Target, an AraC effector-binding domain-containing protein from Bacillaceae (possibly a single domain of it): MKPTIVEHKQLHLIGIPCVSLNSMKSKFENAKESLFSIAKYLPGVVNERVHYGIWPVSDSQDNPDTHVYILCVEVESFDNVPDWFTKITLPKQRCVVVTNDDHNFNVAGEALHSYIERNNLKVSSNGLQYRICEKYNHDGEGYSRYTLPILS

Starting design, an 89-residue minibinder: SPDHIVDFKIVEKFEKTANKIYEEFEKEIKKVPPEKAEALFLKYAKKVWKEANKFKKISLKNKLFIESIIYNTVYDMPKLLIKYLKENQ

The site on the target centres on strand residues, including Ile16, Pro17, Val19, Val68, Ile70 and Thr86. Around them lie the helical residues Ser34, Ser37 and Ile38, a polar loop region containing Ser58, Asp59, Asp65 and Thr66, and a loop carrying Asp83, Trp84 and Phe85. The starting binder lays helix 3 across the strands, while helix 2 meets target Trp84 and the N-terminal loop rests against target Thr66.

All structures and binding effects described here are computed, and none is measured. Each mutant is built on and compared with the reference, meaning the best-ranked design up to that point.

## Mutant 1: Glu67Gln

With Glu67Gln, recognition of the target is predicted to deteriorate. In the starting design, Glu67 on binder helix 3 lies against target Pro17 and Thr86. Glutamine has nearly the same shape but no charge, which suggests that the carboxylate matters. The mutant cannot be placed reliably on the target, so the cause remains open.

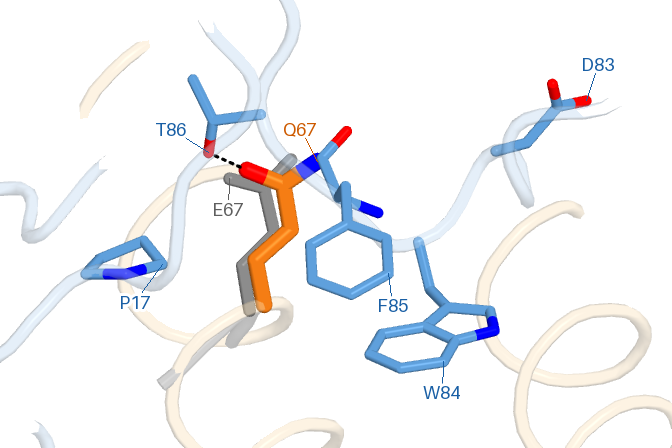
Glu67Gln, with the old side chain in gray, the new one in orange, and target residues including Pro17 and Thr86 in blue. Each close-up shows one of several predicted models, with close polar atoms joined by dashes; some don't hold up in repeat predictions, and the text doesn't count them.

## Mutant 2: Phe65Leu

The modelled interface of Phe65Leu is far worse than that of the reference. Phe65, also on helix 3, covers target Val19, Thr66 and Val68, whereas the leucine variant has no dependable binding geometry. Leucine is hydrophobic but smaller and branched, so hydrophobicity alone appears insufficient here.

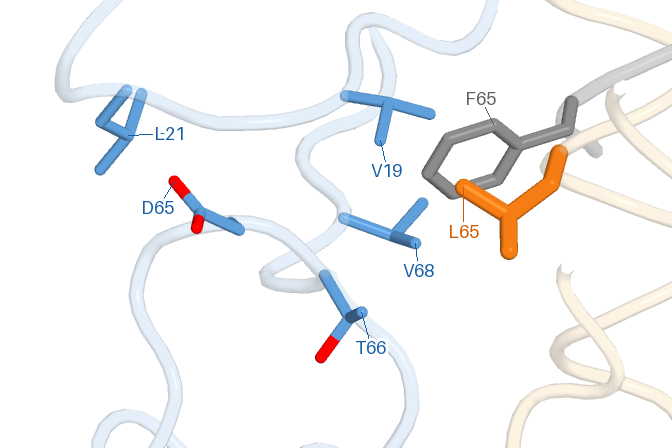
Phe65Leu beside target Val19, Thr66 and Val68.

## Mutant 3: Phe65Asn

Following Phe65Asn, the binder is expected to bind much more weakly. A short polar amide replaces the ring, and the model does not settle on a clear complex. Asparagine is probably a poor cover for the nonpolar side chains of target Val19 and Val68.

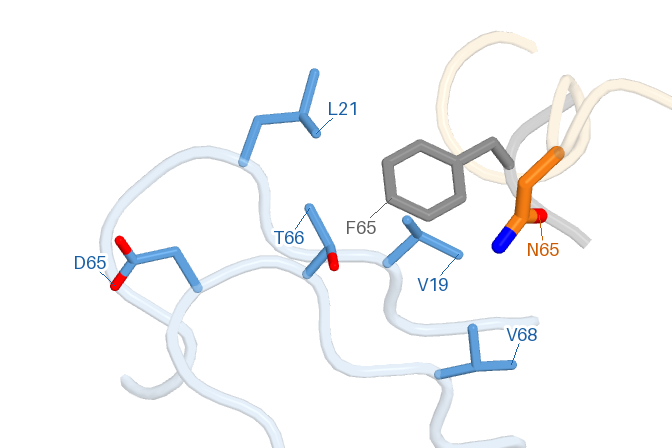
Phe65Asn with target Val19, Leu21, Thr66 and Val68.

## Mutant 4: His4Arg

Should His4Arg be introduced, predicted recognition declines. His4, in the binder's N-terminal loop, only grazes target Ser58. That marginal contact does not explain the cost of a long, positive side chain, and the mutant's placement is uncertain. The starting design remains the reference.

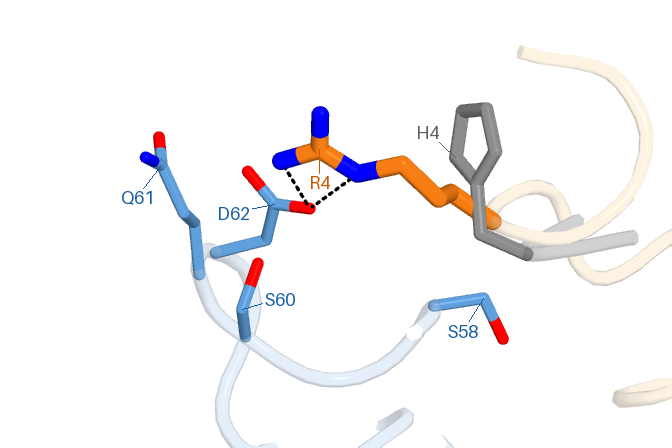
His4Arg near target Ser58, Ser60, Gln61 and Asp62.

## Mutant 5: His4Asp and Tyr71Phe

The computed interface for His4Asp with Tyr71Phe is better than that of the reference. Binder Asp4 now rests against target Ser58. On helix 3, Tyr71 hydrogen-bonds to target Gly15 and Thr86 and contacts Ile16 and Pro17; Phe71, lacking the hydroxyl, instead sits against Ile16, Ser34 and Phe85.

Elsewhere, binder Leu60 gains target Tyr130 and binder Ile70 gains target Trp84, while binder Glu67 leaves Pro17 and Lys79 loses its salt bridge to target Glu33. Nonpolar packing may outweigh the lost polar bonds, although this comparison cannot separate the two mutations. Both are carried forward.

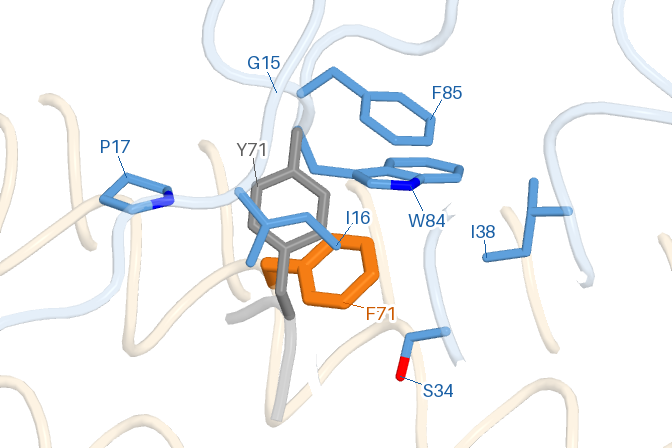
Tyr71Phe among target Gly15, Ile16, Pro17, Ser34 and Phe85.

## Mutant 6: Leu64Ile

Following Leu64Ile, predicted binding is weaker. Leu64 on helix 3 sits on target Pro17, Pro56, Val68 and Ile70. Isoleucine keeps these partners and adds Tyr130, so the contacts do not account for the decline. Branching next to the backbone may suit this helical position less well.

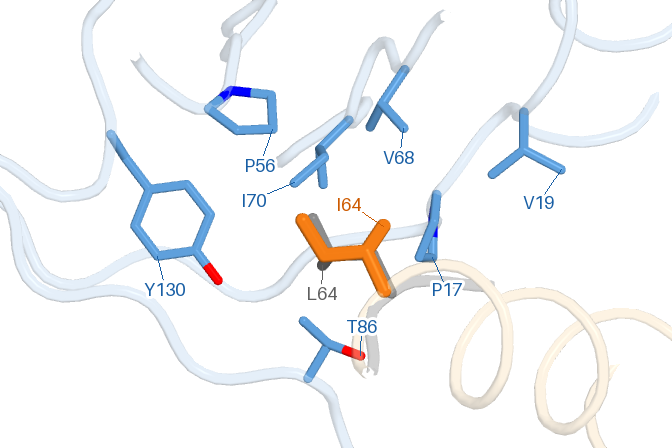
Leu64Ile against target Pro17, Pro56, Val68, Ile70 and Tyr130.

## Mutant 7: Phe8Asp

With Phe8Asp, recognition is expected to deteriorate sharply. Phe8 on binder helix 1 leans on target Asp65 and Thr66. No reliable complex emerges for the mutant, but a carboxylate placed close to target Asp65 would plausibly be repelled.

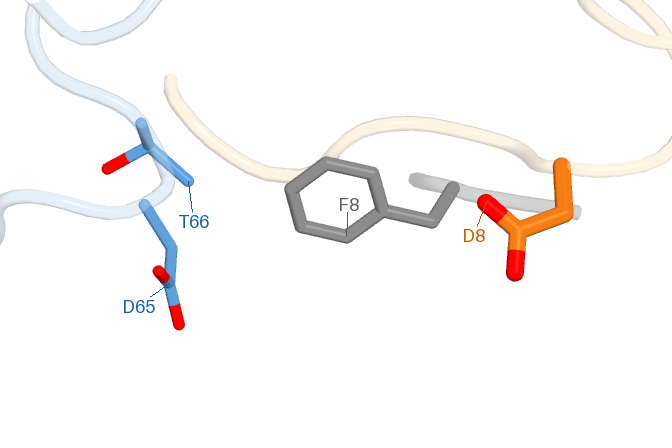
Phe8Asp next to target Asp65 and Thr66.

## Mutant 8: Ile70Leu

Ile70Leu gives a better predicted interface than the reference. Both side chains at this position of binder helix 3 touch target Trp84. With leucine, binder Phe71 also reaches Trp84, and binder Asp4 gains a hydrogen bond to target Ser60. Leucine generally suits helices better than isoleucine and may let its neighbours settle around the indole ring. The mutation is retained.

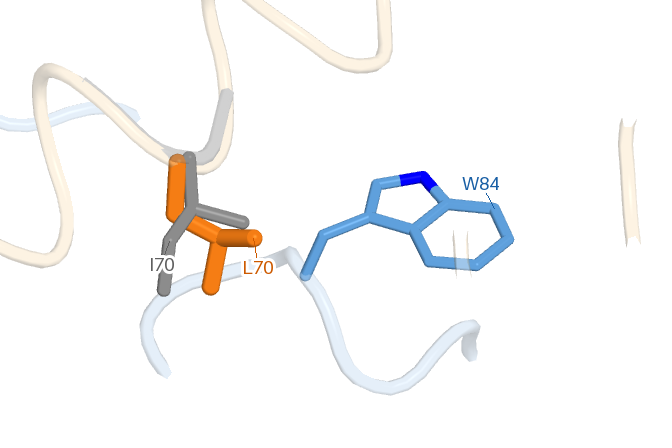
Binder Ile70Leu beside target Trp84.

## Mutant 9: Phe71Tyr

Following the reversion Phe71Tyr, modelled binding is much weaker. In the reference, binder Phe71 is surrounded by target Ile16, Ser34, Ile38, Trp84 and Phe85; tyrosine keeps only Ile16. Target Trp84 also loses binder Phe41 and gains binder Trp49. The hydroxyl seems hard to accommodate in this largely nonpolar pocket, which supports a contribution from Phe71 in mutant 5.

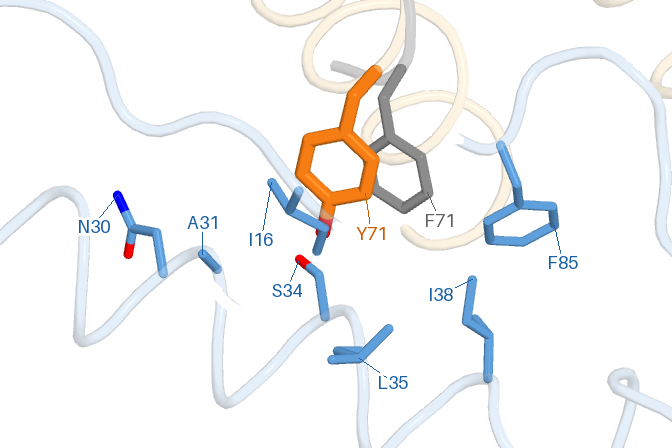
Phe71Tyr with target Ile16, Ser34, Ile38 and Phe85.

## Mutant 10: Trp49Val

Should Trp49Val be made, recognition is predicted to improve. In the reference, Trp49 on binder helix 2 contacts only target Asp83. The much smaller valine touches both Asp83 and Trp84, although binder Tyr75 loses contact with target Ile38. A compact side chain may fit more easily beside the bulky target tryptophan. This mutant becomes the reference.

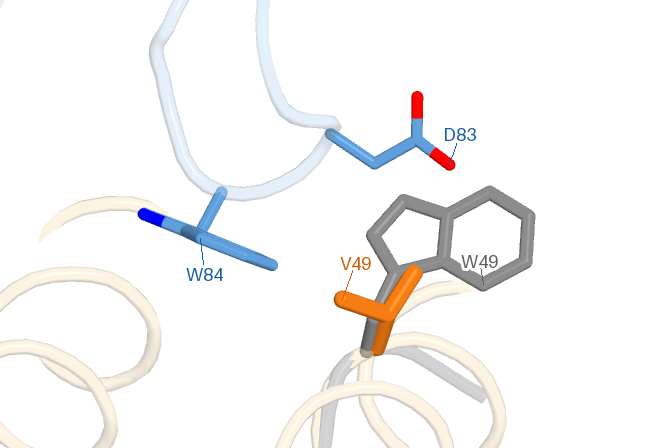
Trp49Val beside target Asp83 and Trp84.

## Mutant 11: Leu64Phe and Phe65Leu

The predicted interface for Leu64Phe with Phe65Leu is far poorer than that of the reference. Binder Phe64 keeps target Pro17, Val68 and Ile70 and adds Pro56 and Thr86, but Leu65 holds only Val19, giving up Thr66 and Val68. In the binder's loop, Asp4 parts from target Ser58 and Asp59, and Val6 from Thr66. Phe65Leu is damaging alone in mutant 2 and may be sufficient here, leaving the effect of Leu64Phe unresolved.

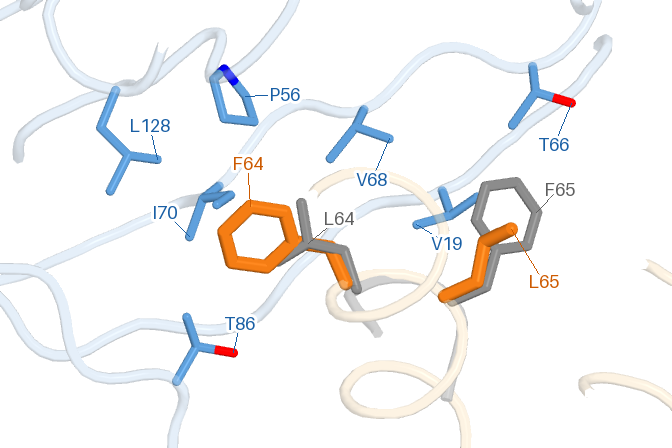
Leu64Phe and Phe65Leu over target Val19, Pro56, Thr66, Val68 and Ile70.

## Mutant 12: Pro78Leu

Following Pro78Leu, computed binding is far weaker. Pro78 on helix 3 has no persistent contact with the target. Leucine reaches target Ile38, but binder Asp4 separates from target Ser58 and Asp59, and binder Phe8 from Asp65. Proline tends to bend a helix, so replacing it may alter how distant parts of the binder meet the site.

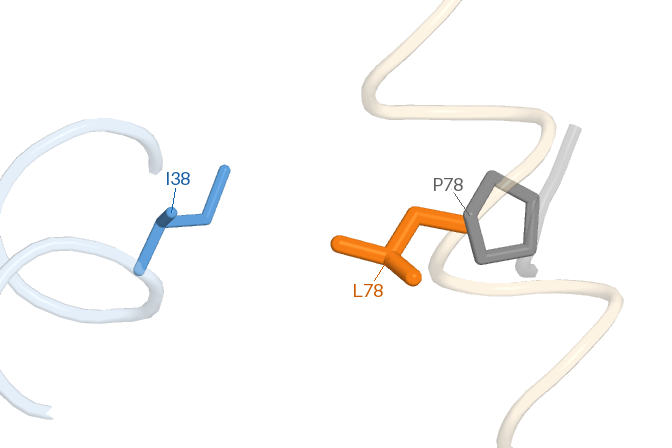
Pro78Leu near target Ile38.

## Mutant 13: Ala45Ile and Lys61His

With Ala45Ile and Lys61His together, predicted recognition is essentially unaltered. Binder position 45, on helix 2, touches target Trp84 with either side chain, although nearby Phe41 loses that contact. On helix 3, His61 gives up the lysine's salt bridge to target Asp59, keeps the hydrogen bond to the Thr66 backbone and adds one to Ser58. Binder Asp4 shifts from target Ser58 and Asp59 to bond with Asn63. Gains and losses may cancel, and neither mutation is kept.

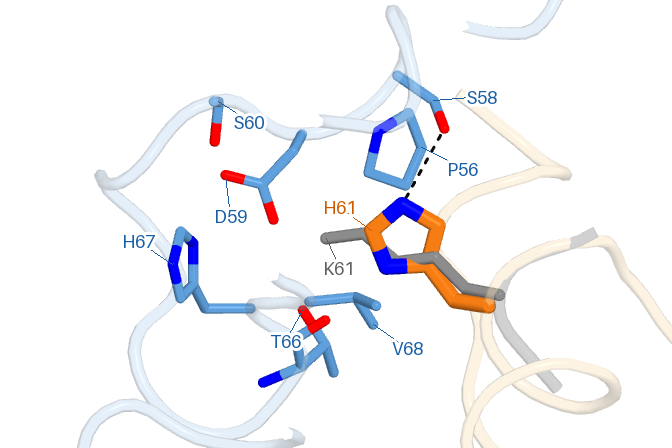
Lys61His among target Pro56, Ser58, Asp59, Thr66 and Val68.

## Mutant 14: Phe65Lys

The interface of Phe65Lys is expected to be far worse than that of the reference. Lysine retains target Val19 but loses Thr66 and Val68, and binder Asp4 and Val6 come away from target Ser58 and Thr66, respectively. The pattern resembles mutant 11 and suggests that a flexible, charged chain cannot replace the ring's broad face.

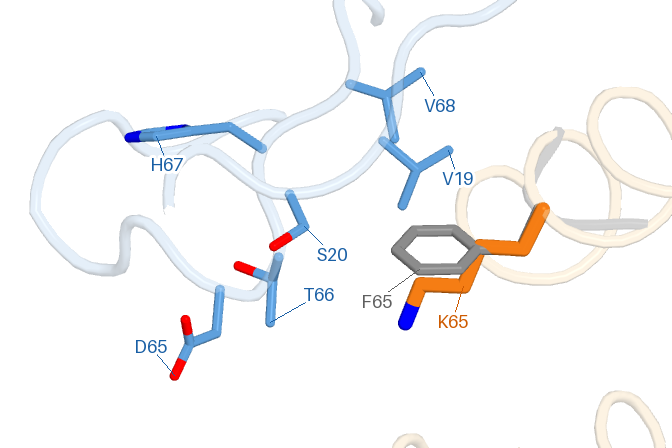
Phe65Lys with target Val19, Asp65, Thr66 and Val68.

## Mutant 15: Lys61Arg

Following Lys61Arg, the binder is predicted to bind about as strongly as before. Arginine preserves the salt bridge to target Asp59 and the hydrogen bond to the Thr66 backbone, trading the lysine's packing for a bond to the Ser58 backbone. Binder Asp4 also bonds to Ser58 and Leu64 gains target Tyr130, while Phe8 leaves target Asp65. The two cations appear interchangeable, and Lys61 stays.

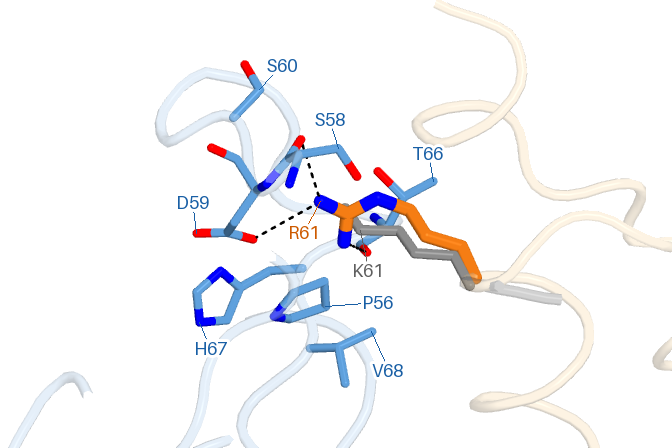
Lys61Arg near target Ser58, Asp59 and Thr66.

## Mutant 16: Phe8His

Should Phe8His be introduced, modelled recognition remains about the same. Binder His8 makes no lasting contact with target Asp65 or Thr66; binder Asp4 also loses its packing against Ser58, while Leu64 gains target Tyr130. The phenylalanine's contacts thus seem dispensable, so the cost of Phe8Asp more likely reflects the aspartate itself. The reference is unchanged.

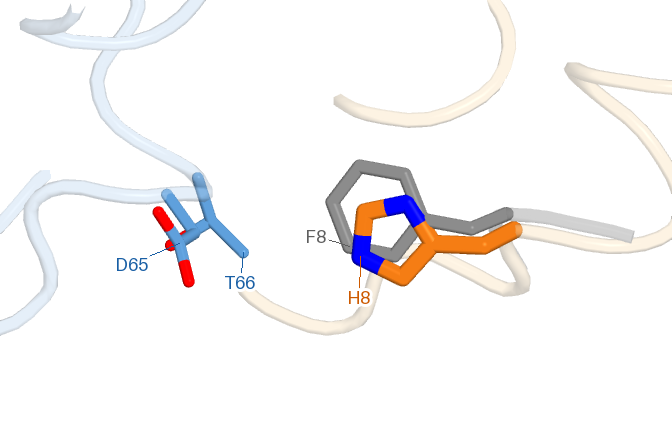
Phe8His next to target Asp65 and Thr66.

## Mutant 17: Phe65His

The computed interface of Phe65His is roughly equal to that of the reference. Histidine still lies on target Val19 and Thr66, losing Val68 but adding a hydrogen bond to the Thr66 backbone. Binder Tyr75 loses its bond to target Ser37. Unlike leucine, asparagine and lysine, histidine offers a flat aromatic ring, which may be what this position needs. Phe65 is retained.

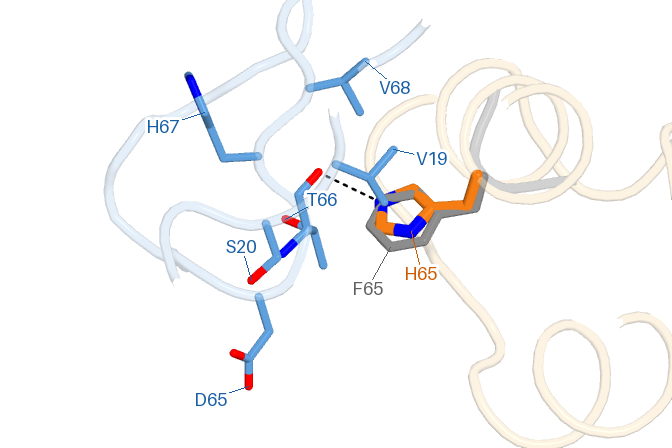
Phe65His against target Val19, Thr66 and Val68.

## Mutant 18: Leu60Tyr and Phe71Leu

Following Leu60Tyr and Phe71Leu, expected binding is much weaker. In the reference, Leu60 on helix 3 contacts target Gln129 and Tyr130, and Phe71 fills the pocket lined by target Ile16, Ile38 and Phe85. The mutant yields no trustworthy arrangement on the target. Tyrosine might crowd the first site, or leucine underfill the second, but the effects cannot be separated.

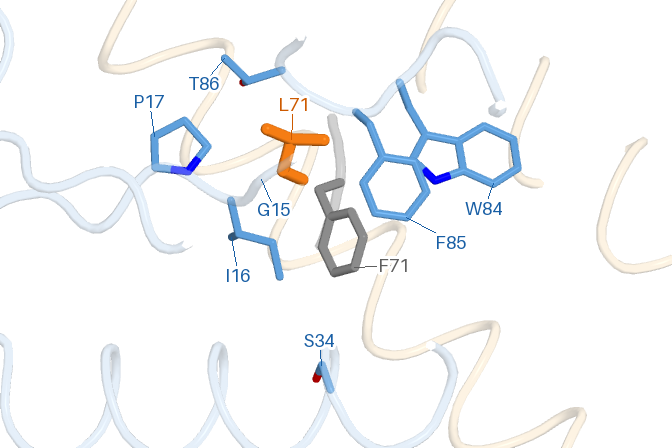
Phe71Leu among target Ile16, Ser34, Trp84 and Phe85.

## Final design and preferences of the site

The best design overall is mutant 10, which carries His4Asp, Trp49Val, Ile70Leu and Tyr71Phe. It ranks far above the starting design in predicted binding, and its interface is modelled with confidence.

Final sequence: SPDDIVDFKIVEKFEKTANKIYEEFEKEIKKVPPEKAEALFLKYAKKVVKEANKFKKISLKNKLFIESILFNTVYDMPKLLIKYLKENQ

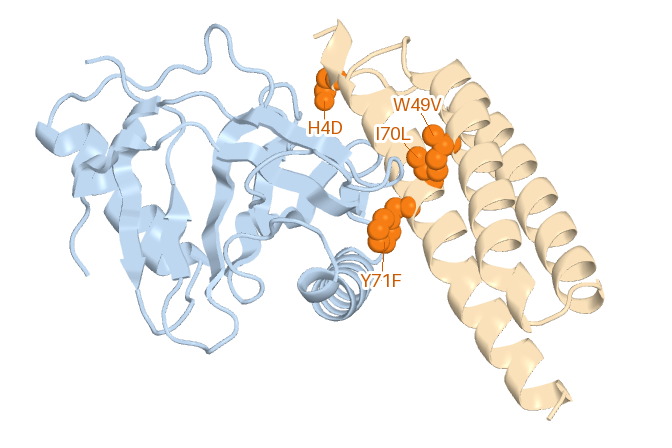
The whole final complex, with the target in pale blue, the binder in pale orange and side chains that differ from the start as orange spheres.

The predictions favor an interface carried by binder helix 3, with rings at positions 65 and 71. Position 65 accepts phenylalanine or histidine over target Val19 and Thr66, while position 71 prefers phenylalanine to tyrosine. Leucine is favored over isoleucine both at binder position 64, on the target strands, and at position 70, beside target Trp84. On helix 2, valine at position 49 suits the same target loop better than tryptophan.

Polar contacts accompany this packing: binder Glu67 hydrogen-bonds to target Thr86, Ser68 to the Pro17 backbone and Tyr75 to Ser37, although the last two are untested by mutation. Binder position 61 takes lysine or arginine opposite target Asp59, and tolerates histidine alongside Ala45Ile. Binder Asp4 bonds to the target Ser60 backbone but lies near the like charge of Asp59, and its own contribution is not isolated.

The predictions argue most strongly against leucine, asparagine or lysine at binder position 65, a ring hydroxyl at 71, aspartate at 8 and leucine in place of Pro78. They also disfavor Glu67Gln and His4Arg. Added contacts do not reliably improve a design, and this site appears to respond chiefly to how well each side chain's shape fits.